# Substitutions in an antibody Fv against a bacterial GIY-YIG domain-containing protein

Target, a bacterial GIY-YIG domain-containing protein: MFFTYILKSVKDNKLYIGYTSDLRKRLKEHNSGLVKSTRPRKPLILVYYEAYASKQDAVKREHNLKLQAKALSQLKNRIKSSLEA

Starting Fv: VH: QVQLVQSGAEVKKPGASVKVSCKASGYTITYLQIHWVRQAPGQGLEWMGYIPIALGHTKYNEKFKGKATMTSDTSASTAYMELSSLRSDDTAVYYCARPGLFLPAFFYWGQGTTVTVSS VL: DIVMTQSPSTLSASVGDRVTITCKASQSIGEELAWYQQKPGKAPKLLISDASILASGVPSRFSGSGSGTEFTLTISSLQPDDFATYFCQQNYGTTYTFGQGTKLEIK

Predicted complex (target, then binder):
Amino acid sequence: MFFTYILKSVKDNKLYIGYTSDLRKRLKEHNSGLVKSTRPRKPLILVYYEAYASKQDAVKREHNLKLQAKALSQLKNRIKSSLEA
Amino acid sequence: QVQLVQSGAEVKKPGASVKVSCKASGYTITYLQIHWVRQAPGQGLEWMGYIPIALGHTKYNEKFKGKATMTSDTSASTAYMELSSLRSDDTAVYYCARPGLFLPAFFYWGQGTTVTVSS
Amino acid sequence: DIVMTQSPSTLSASVGDRVTITCKASQSIGEELAWYQQKPGKAPKLLISDASILASGVPSRFSGSGSGTEFTLTISSLQPDDFATYFCQQNYGTTYTFGQGTKLEIK
Repeated sequence: MFFTYILKSVKDNKLYIGYTSDLRKRLKEHNSGLVKSTRPRKPLILVYYEAYASKQDAVKREHNLKLQAKALSQLKNRIKSSLEA
Repeated sequence: QVQLVQSGAEVKKPGASVKVSCKASGYTITYLQIHWVRQAPGQGLEWMGYIPIALGHTKYNEKFKGKATMTSDTSASTAYMELSSLRSDDTAVYYCARPGLFLPAFFYWGQGTTVTVSS
Repeated sequence: DIVMTQSPSTLSASVGDRVTITCKASQSIGEELAWYQQKPGKAPKLLISDASILASGVPSRFSGSGSGTEFTLTISSLQPDDFATYFCQQNYGTTYTFGQGTKLEIK
């Protein structure tokens, strides 16, 4: 399974969107400073993910959530209770 | 339910200090940040800074550095804000607030603590 | 700091009116803007996050729009409960700046 995921930086309160085949390993890499783009933003927490059988679908979803404001906005409207947790 | 409960109203003389508390309940405290917002009488809202309850770093609005000191007690799920060398223009309602898990907007607010500084 | 400027400062309207309040940012903030409602003696209440996302429990007559530097809050049919002060807030930068507020009064 391949995952499109969203982290929140506790340091800056902003989101990070990525994809991976192993969520537990990837979250550990982020918080161990092994990911250059999030290294100055530690610690990060997992707030959302989606699972796909296809890597291509996970990567496409990551791209759309990053670059299409409508895609991210539609997700946020679908998960209002999770946003407010 | 998620709640932020603040300490009661305070009346102080100029030169004194005051410590306002904000107790968080109804969720995990590990990732929480408590923000402080000031509202002087008849005025708008003014962001003062934030403190994490457990993990992270405190951030102050530069305007309030030296005036406000933020601390926390992780075991009590409580944030504190101390105002020092009080002046009459420190008279205001002080709110604590926190963002949601996913978005930075302030989904939860304390009831506010009125601090009155008068001679 | 990112300066948030609201207009108008005061708005008089009647029940049933369509009301629009604007908020302008001194630089682009994408969609990272929230709207709050505050009644006298009460804490602010979140209405809208991320420019357009209606908070849970907020009536559907409230809506938000905009991106970049210009944002609007709209109330489609004003109700008696809507007479209050409204604040915008940017949460794009490293500090969180509020607009000066808009007082919505009964005409």

Binder residues are marked HC (heavy chain) or LC (light chain) and numbered sequentially along each chain. Unmarked residues belong to the target. All structures and outcomes here were computed, and none was measured.

The site combined strand and loop residues, including K8 to L15, I45 and V47, with a helical stretch leading to the terminal A85. The third HC loop lay against V47 and L83, while the second LC loop ran past K76, K80 and E84.

## Round 1: LC I53L

LC I53, which rested against K76, became leucine. The variant was predicted to be a hit comparable to the starting design, which was retained. Leucine met N77 and K80 instead, apparently an even trade.

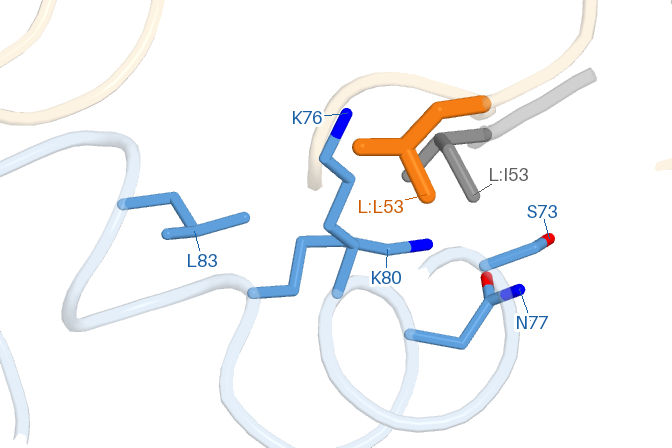
LC I53L near target K76, N77 and K80, with the old side chain gray, the new one orange and target residues blue. Each close-up shows one of several predicted models, with close polar atoms joined by dashes; some don't hold up in repeat predictions, and the text doesn't count them.

## Round 2: HC F102A + LC A55L

HC F102 lay among I6, L15, V47, Y48, I79 and L83, while LC A55 only grazed E84. Owing to these substitutions, the modelled complex strengthened greatly, and both were carried forward.

HC A102 still touched V47 and L83 and kept the backbone hydrogen bond to L83. LC L55 settled against E84. Relief of crowding and better packing may both have contributed, but this round could not separate them.

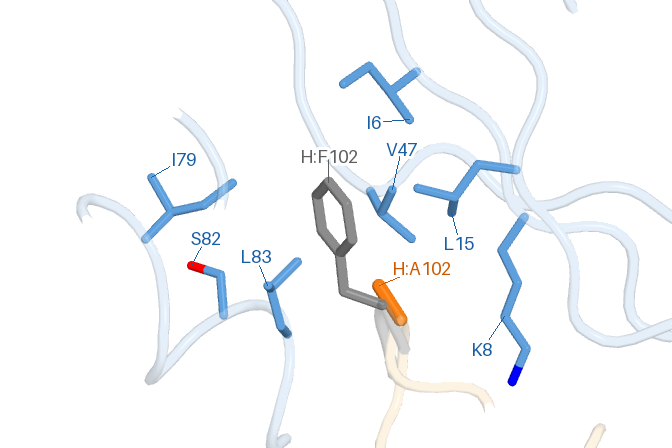
HC F102A among target I6, L15, V47, I79 and L83.

## Round 3: HC A102F + LC I53L

HC A102, beside V47 and L83, reverted to phenylalanine, and LC I53, now against S73, became leucine. By prediction, this variant might well bind less tightly than the best design so far, and it was dropped. The ring regained its hydrophobic neighbors and leucine reached K76 and N77, so wider contact did not ensure a better design.

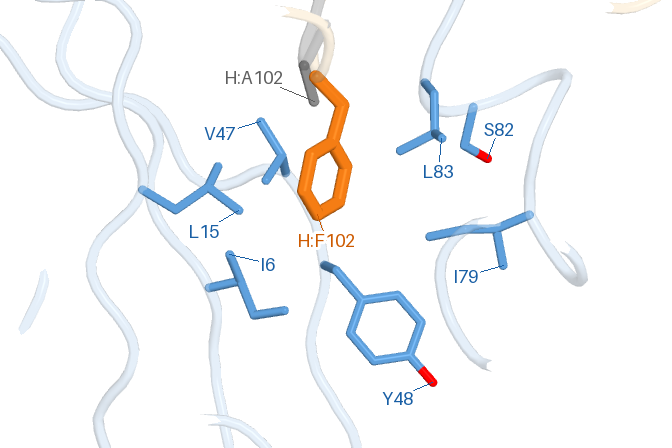
HC A102F among target I6, L15, V47, Y48, I79 and L83.

## Round 4: HC Y31I

HC Y31, in the first HC loop, covered V10, P43 and I45. Isoleucine was predicted to be neutral for binding and was not adopted. It touched only I45, while HC Q33 gained a hydrogen bond to the K11 backbone, possibly compensating.

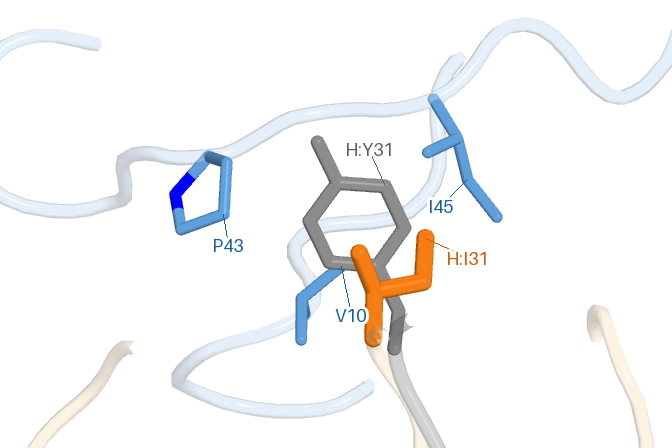
HC Y31I beside target V10, P43 and I45.

## Round 5: LC S56E

LC S56 hydrogen-bonded to E84 through both backbone and side chain. The binder with glutamate was a far weaker predicted hit than the best design so far and was discarded. It could not be placed reliably on the target, so its contacts were unknown. Replacing a hydroxyl donor with a negative charge beside E84 plausibly caused repulsion.

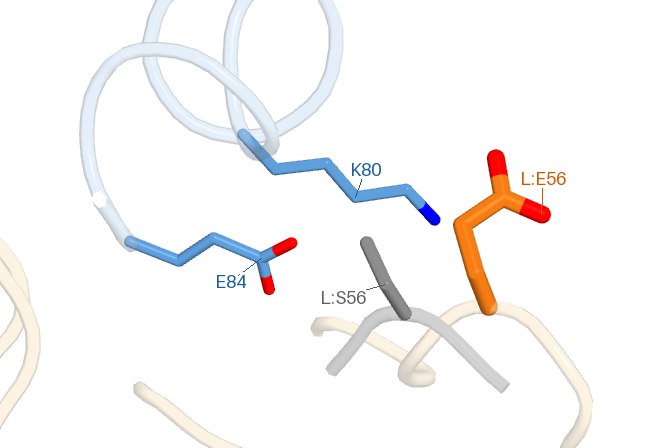
LC S56E with target K80 and E84.

## Round 6: HC P99G

HC P99, early in the third HC loop, only brushed N13. With glycine there, the computed complex weakened, so proline stayed. Glycine made no lasting target contact. The contacts explained little, though proline's rigid ring may have held the loop in shape.

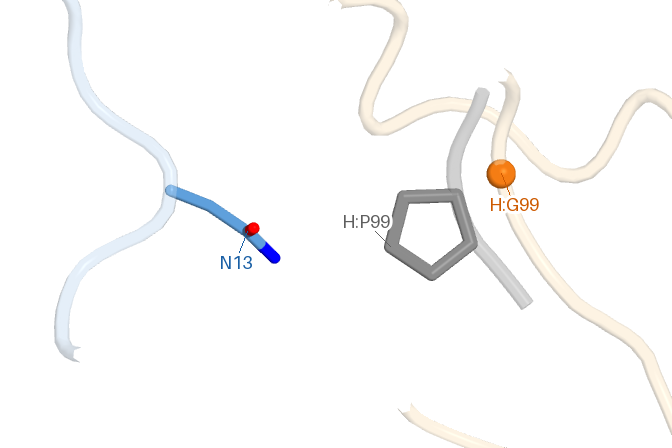
HC P99G near target N13.

## Round 7: LC I53E

LC I53, lying against S73, became glutamate. Taken alone, this variant was expected to bind less tightly than the best design so far and was set aside.

Glutamate hydrogen-bonded to S73. Elsewhere, LC E32 pressed against K14 and LC Y96 bonded to N13, while HC Y50 lost its bond to the K11 backbone. The new bonds perhaps failed to repay the cost of stripping water from a carboxylate.

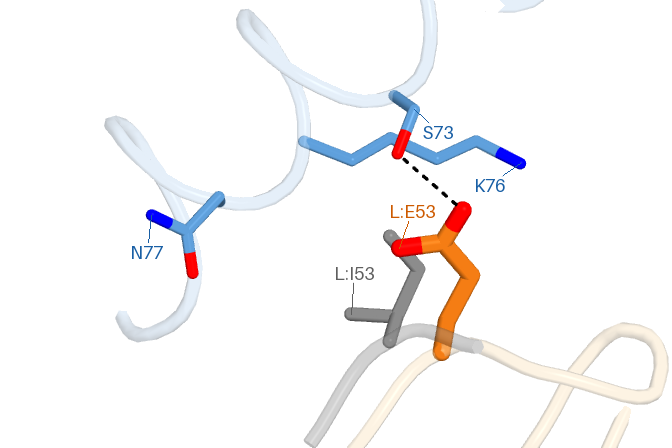
LC I53E near target S73, K76 and N77.

## Round 8: HC Y31I + LC D50S

HC Y31 touched V10, P43 and I45, and LC D50 formed a salt bridge with K76. Applied together, the substitutions were predicted to be detrimental to binding, and neither was kept.

Isoleucine retained V10 and I45, but serine scarcely reached K76. HC L101 gained contact with I45, and the HC Y50 bond to K11 disappeared. Because HC Y31I alone had been neutral, the lost salt bridge was the likelier cause.

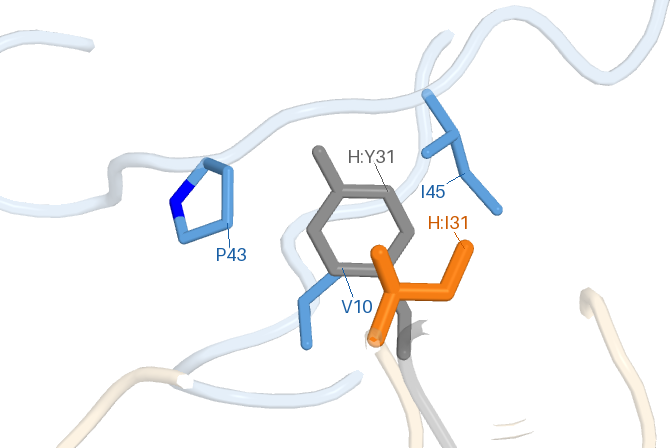
HC Y31I with target V10, P43 and I45.

## Round 9: HC H35T

HC H35 sat at the edge of the interface, just reaching N13. The binder with threonine was a predicted hit comparable to the best design so far, which stood. Threonine had no persistent target contact, suggesting that the marginal one had mattered little.

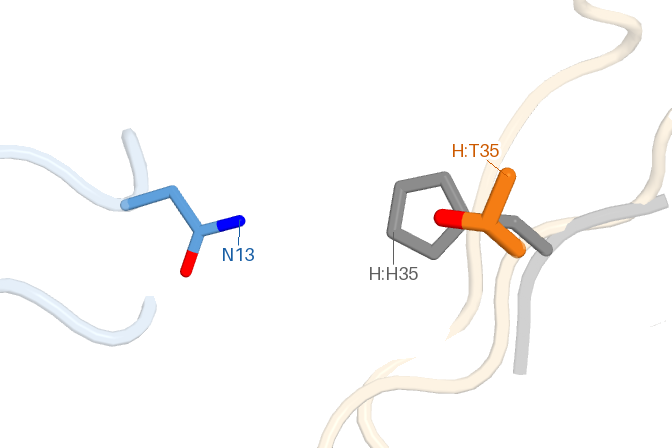
HC H35T near target N13.

## Round 10: LC L55Y

LC L55 leaned on E84. Owing to the tyrosine substitution, the modelled complex weakened, and leucine remained.

Tyrosine still met E84, but that residue lost its contact with HC L103 and its bond to the LC S56 backbone. The larger ring probably disturbed this cluster, outweighing new contacts from LC E31 to S73 and from LC I53 to N77 and K80.

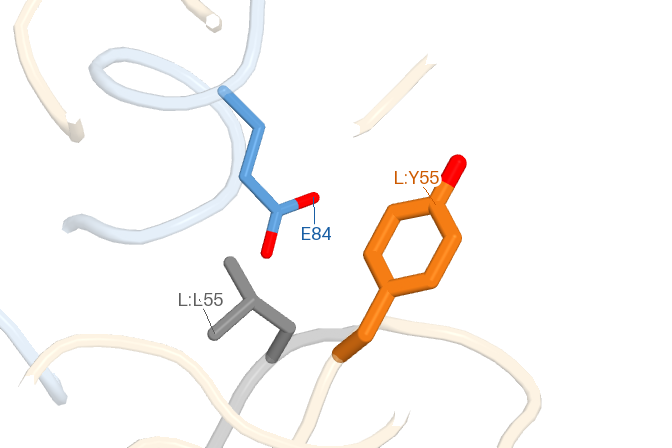
LC L55Y beside target E84.

## Round 11: LC I53L

LC I53, still against S73, again became leucine. On its own, this substitution gave a variant expected to bind more tightly than the best design so far, and it was carried forward.

Leucine lay along K76 and N77, although HC Y50 lost its bond to K11. Its shape may have suited the helix better once the round 2 substitutions were present, since it had been neutral before them. This variant also differed from that of round 3 only at HC 102, which pointed to phenylalanine as the liability there.

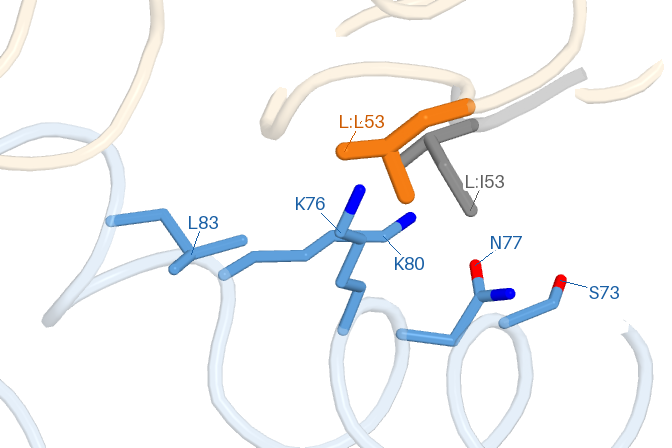
LC I53L alongside target S73, K76, N77 and K80.

## Round 12: HC L103Y

HC L103 nestled against L83 and E84. Applied to this binder, tyrosine was predicted to be highly detrimental to binding and was rejected.

It kept both neighbors, while HC G100 gained a backbone bond to K8 and HC Y31 left P43. These small shifts did not explain so large a loss, though the ring may have been too bulky.

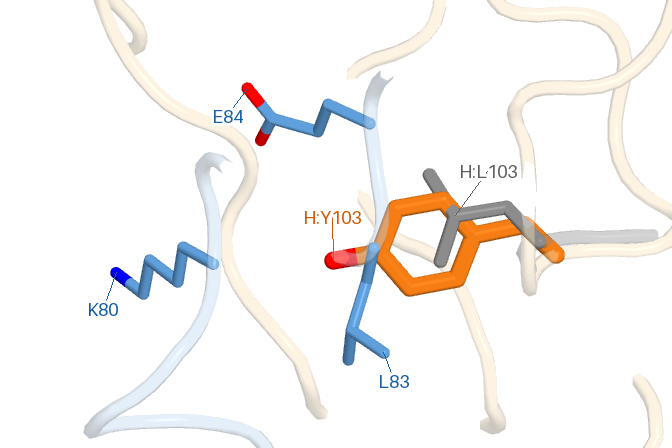
HC L103Y near target K80, L83 and E84.

## Round 13: HC Y108M

HC Y108 hydrogen-bonded to the E84 backbone. The binder with methionine was a weaker computed hit than the best design so far, so tyrosine stayed. Methionine made no stable target contact, and a new backbone bond between HC L103 and L83 apparently could not make up for the missing hydroxyl.

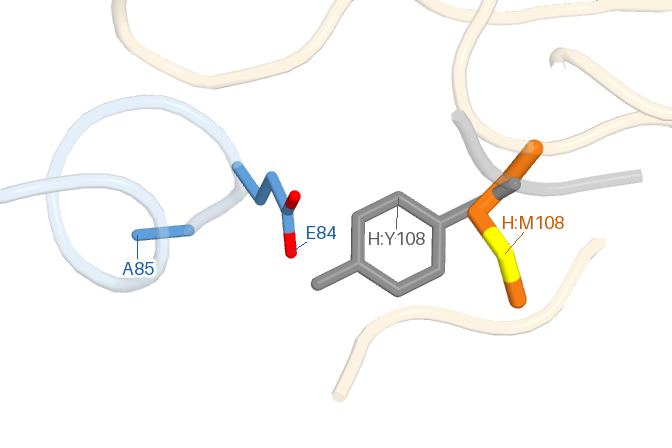
HC Y108M near target E84 and A85.

## Round 14: LC L55N

LC L55, resting on E84, became asparagine. As a result, the predicted complex weakened sharply, and the substitution was dropped.

Asparagine hardly reached E84. As with tyrosine, E84 lost its HC L103 contact and its bond to the LC S56 backbone, although HC L103 gained a backbone bond to L83. A medium-sized aliphatic side chain seemed to support this cluster best.

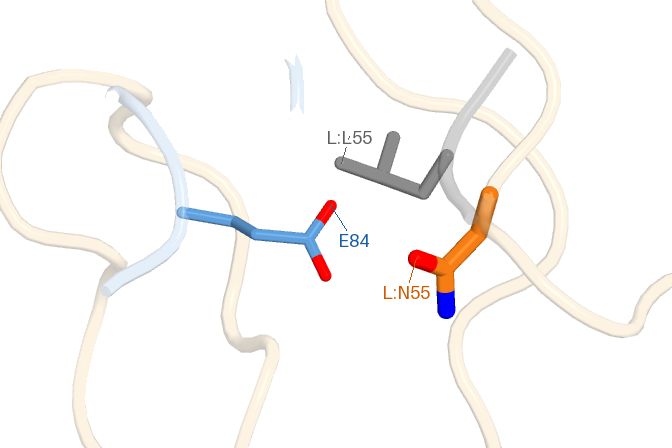
LC L55N near target E84.

## Round 15: HC Y31W

HC Y31, spanning V10, P43 and I45, became tryptophan. By prediction, the variant might well bind as tightly as the best design so far, which was retained. Tryptophan touched only I45, while hydrogen bonds appeared from HC G100 to K8 and from LC Y96 to N13. The position seemed tolerant of different hydrophobic shapes that reached I45.

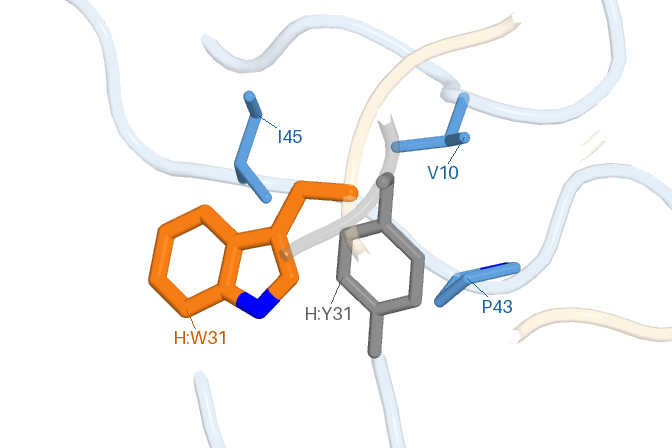
HC Y31W beside target V10, P43 and I45.

## Round 16: HC L32F

HC L32, in the first HC loop, had no regular contact with the target. Phenylalanine was predicted to be beneficial for binding and was carried forward.

The ring only skimmed K8, V10 and A85. However, hydrogen bonds formed from the HC Y31 backbone to K8, from HC Q33 to the K11 backbone and from the LC N91 backbone to K14, while HC Y31 released V10 and P43. The benefit was probably indirect, through a reseating of the loop.

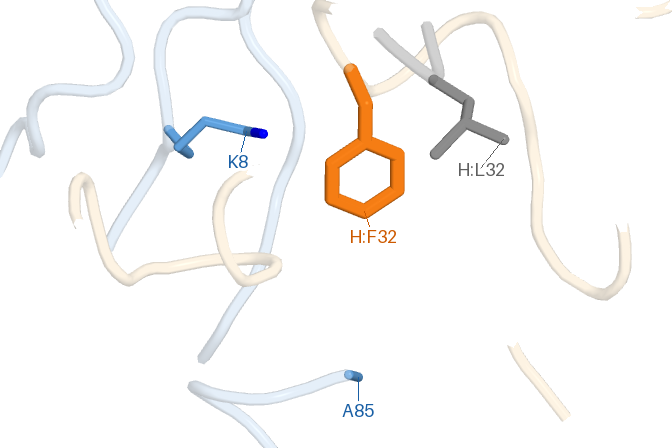
HC L32F near target K8 and A85.

## Round 17: HC F107A

HC F107 lay against E84. The binder with alanine was a predicted hit comparable to the best design so far, and phenylalanine stayed. Alanine made only glancing contact with E84, while LC S56 gained a hydrogen bond to S81. The ring was apparently dispensable, or its loss was offset.

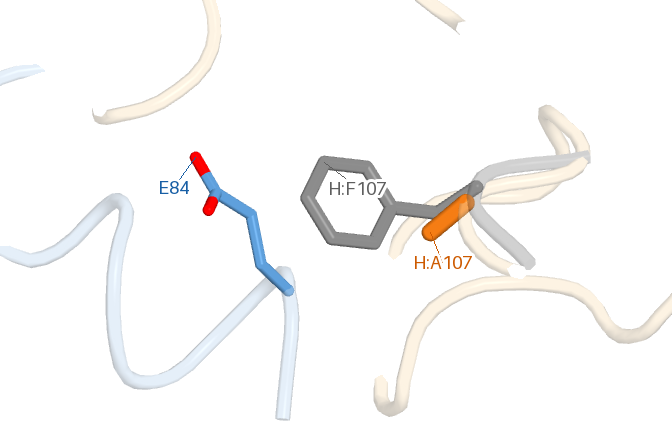
HC F107A beside target E84.

## The final design

The best design overall came from round 16 and carried HC L32F + HC F102A + LC I53L + LC A55L. It was predicted to bind far better than the start, with a confidently modelled interface.

Final Fv: VH: QVQLVQSGAEVKKPGASVKVSCKASGYTITYFQIHWVRQAPGQGLEWMGYIPIALGHTKYNEKFKGKATMTSDTSASTAYMELSSLRSDDTAVYYCARPGLALPAFFYWGQGTTVTVSS VL: DIVMTQSPSTLSASVGDRVTITCKASQSIGEELAWYQQKPGKAPKLLISDASLLLSGVPSRFSGSGSGTEFTLTISSLQPDDFATYFCQQNYGTTYTFGQGTKLEIK

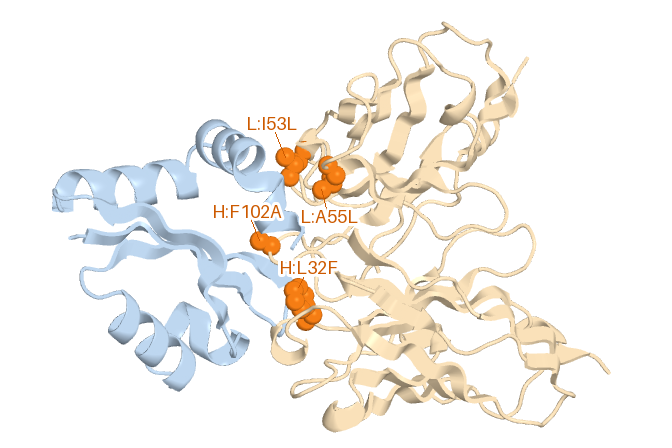
The final complex, with the target pale blue, the binder pale orange and side chains that differ from the start as orange spheres.

## What this target wants

Around E84, the predictions favored a close-fitting cluster: leucine at LC 55 and HC 103, and hydrogen-bonding hydroxyls at LC S56 and HC Y108. Along the helix, they favored leucine at LC 53, given the round 2 substitutions, and an acidic LC D50 facing K76. Small alanine suited HC 102, whose backbone bonded to L83, while proline at HC 99 and phenylalanine at HC 32 probably helped shape their loops.

HC Q33, HC R98, HC L101, LC L54 and LC N91 supplied further hydrogen bonds, and LC E32 paired with K14, but none of these was varied. HC 31, HC 35 and HC 107 tolerated the replacements tried.

The predictions disfavored aromatic bulk at HC 102, HC 103 and LC 55, glutamate at LC 53 or LC 56, asparagine at LC 55 and glycine at HC 99. Overall, they favored side chains that preserved the bonding around E84 over those that merely touched more of the target.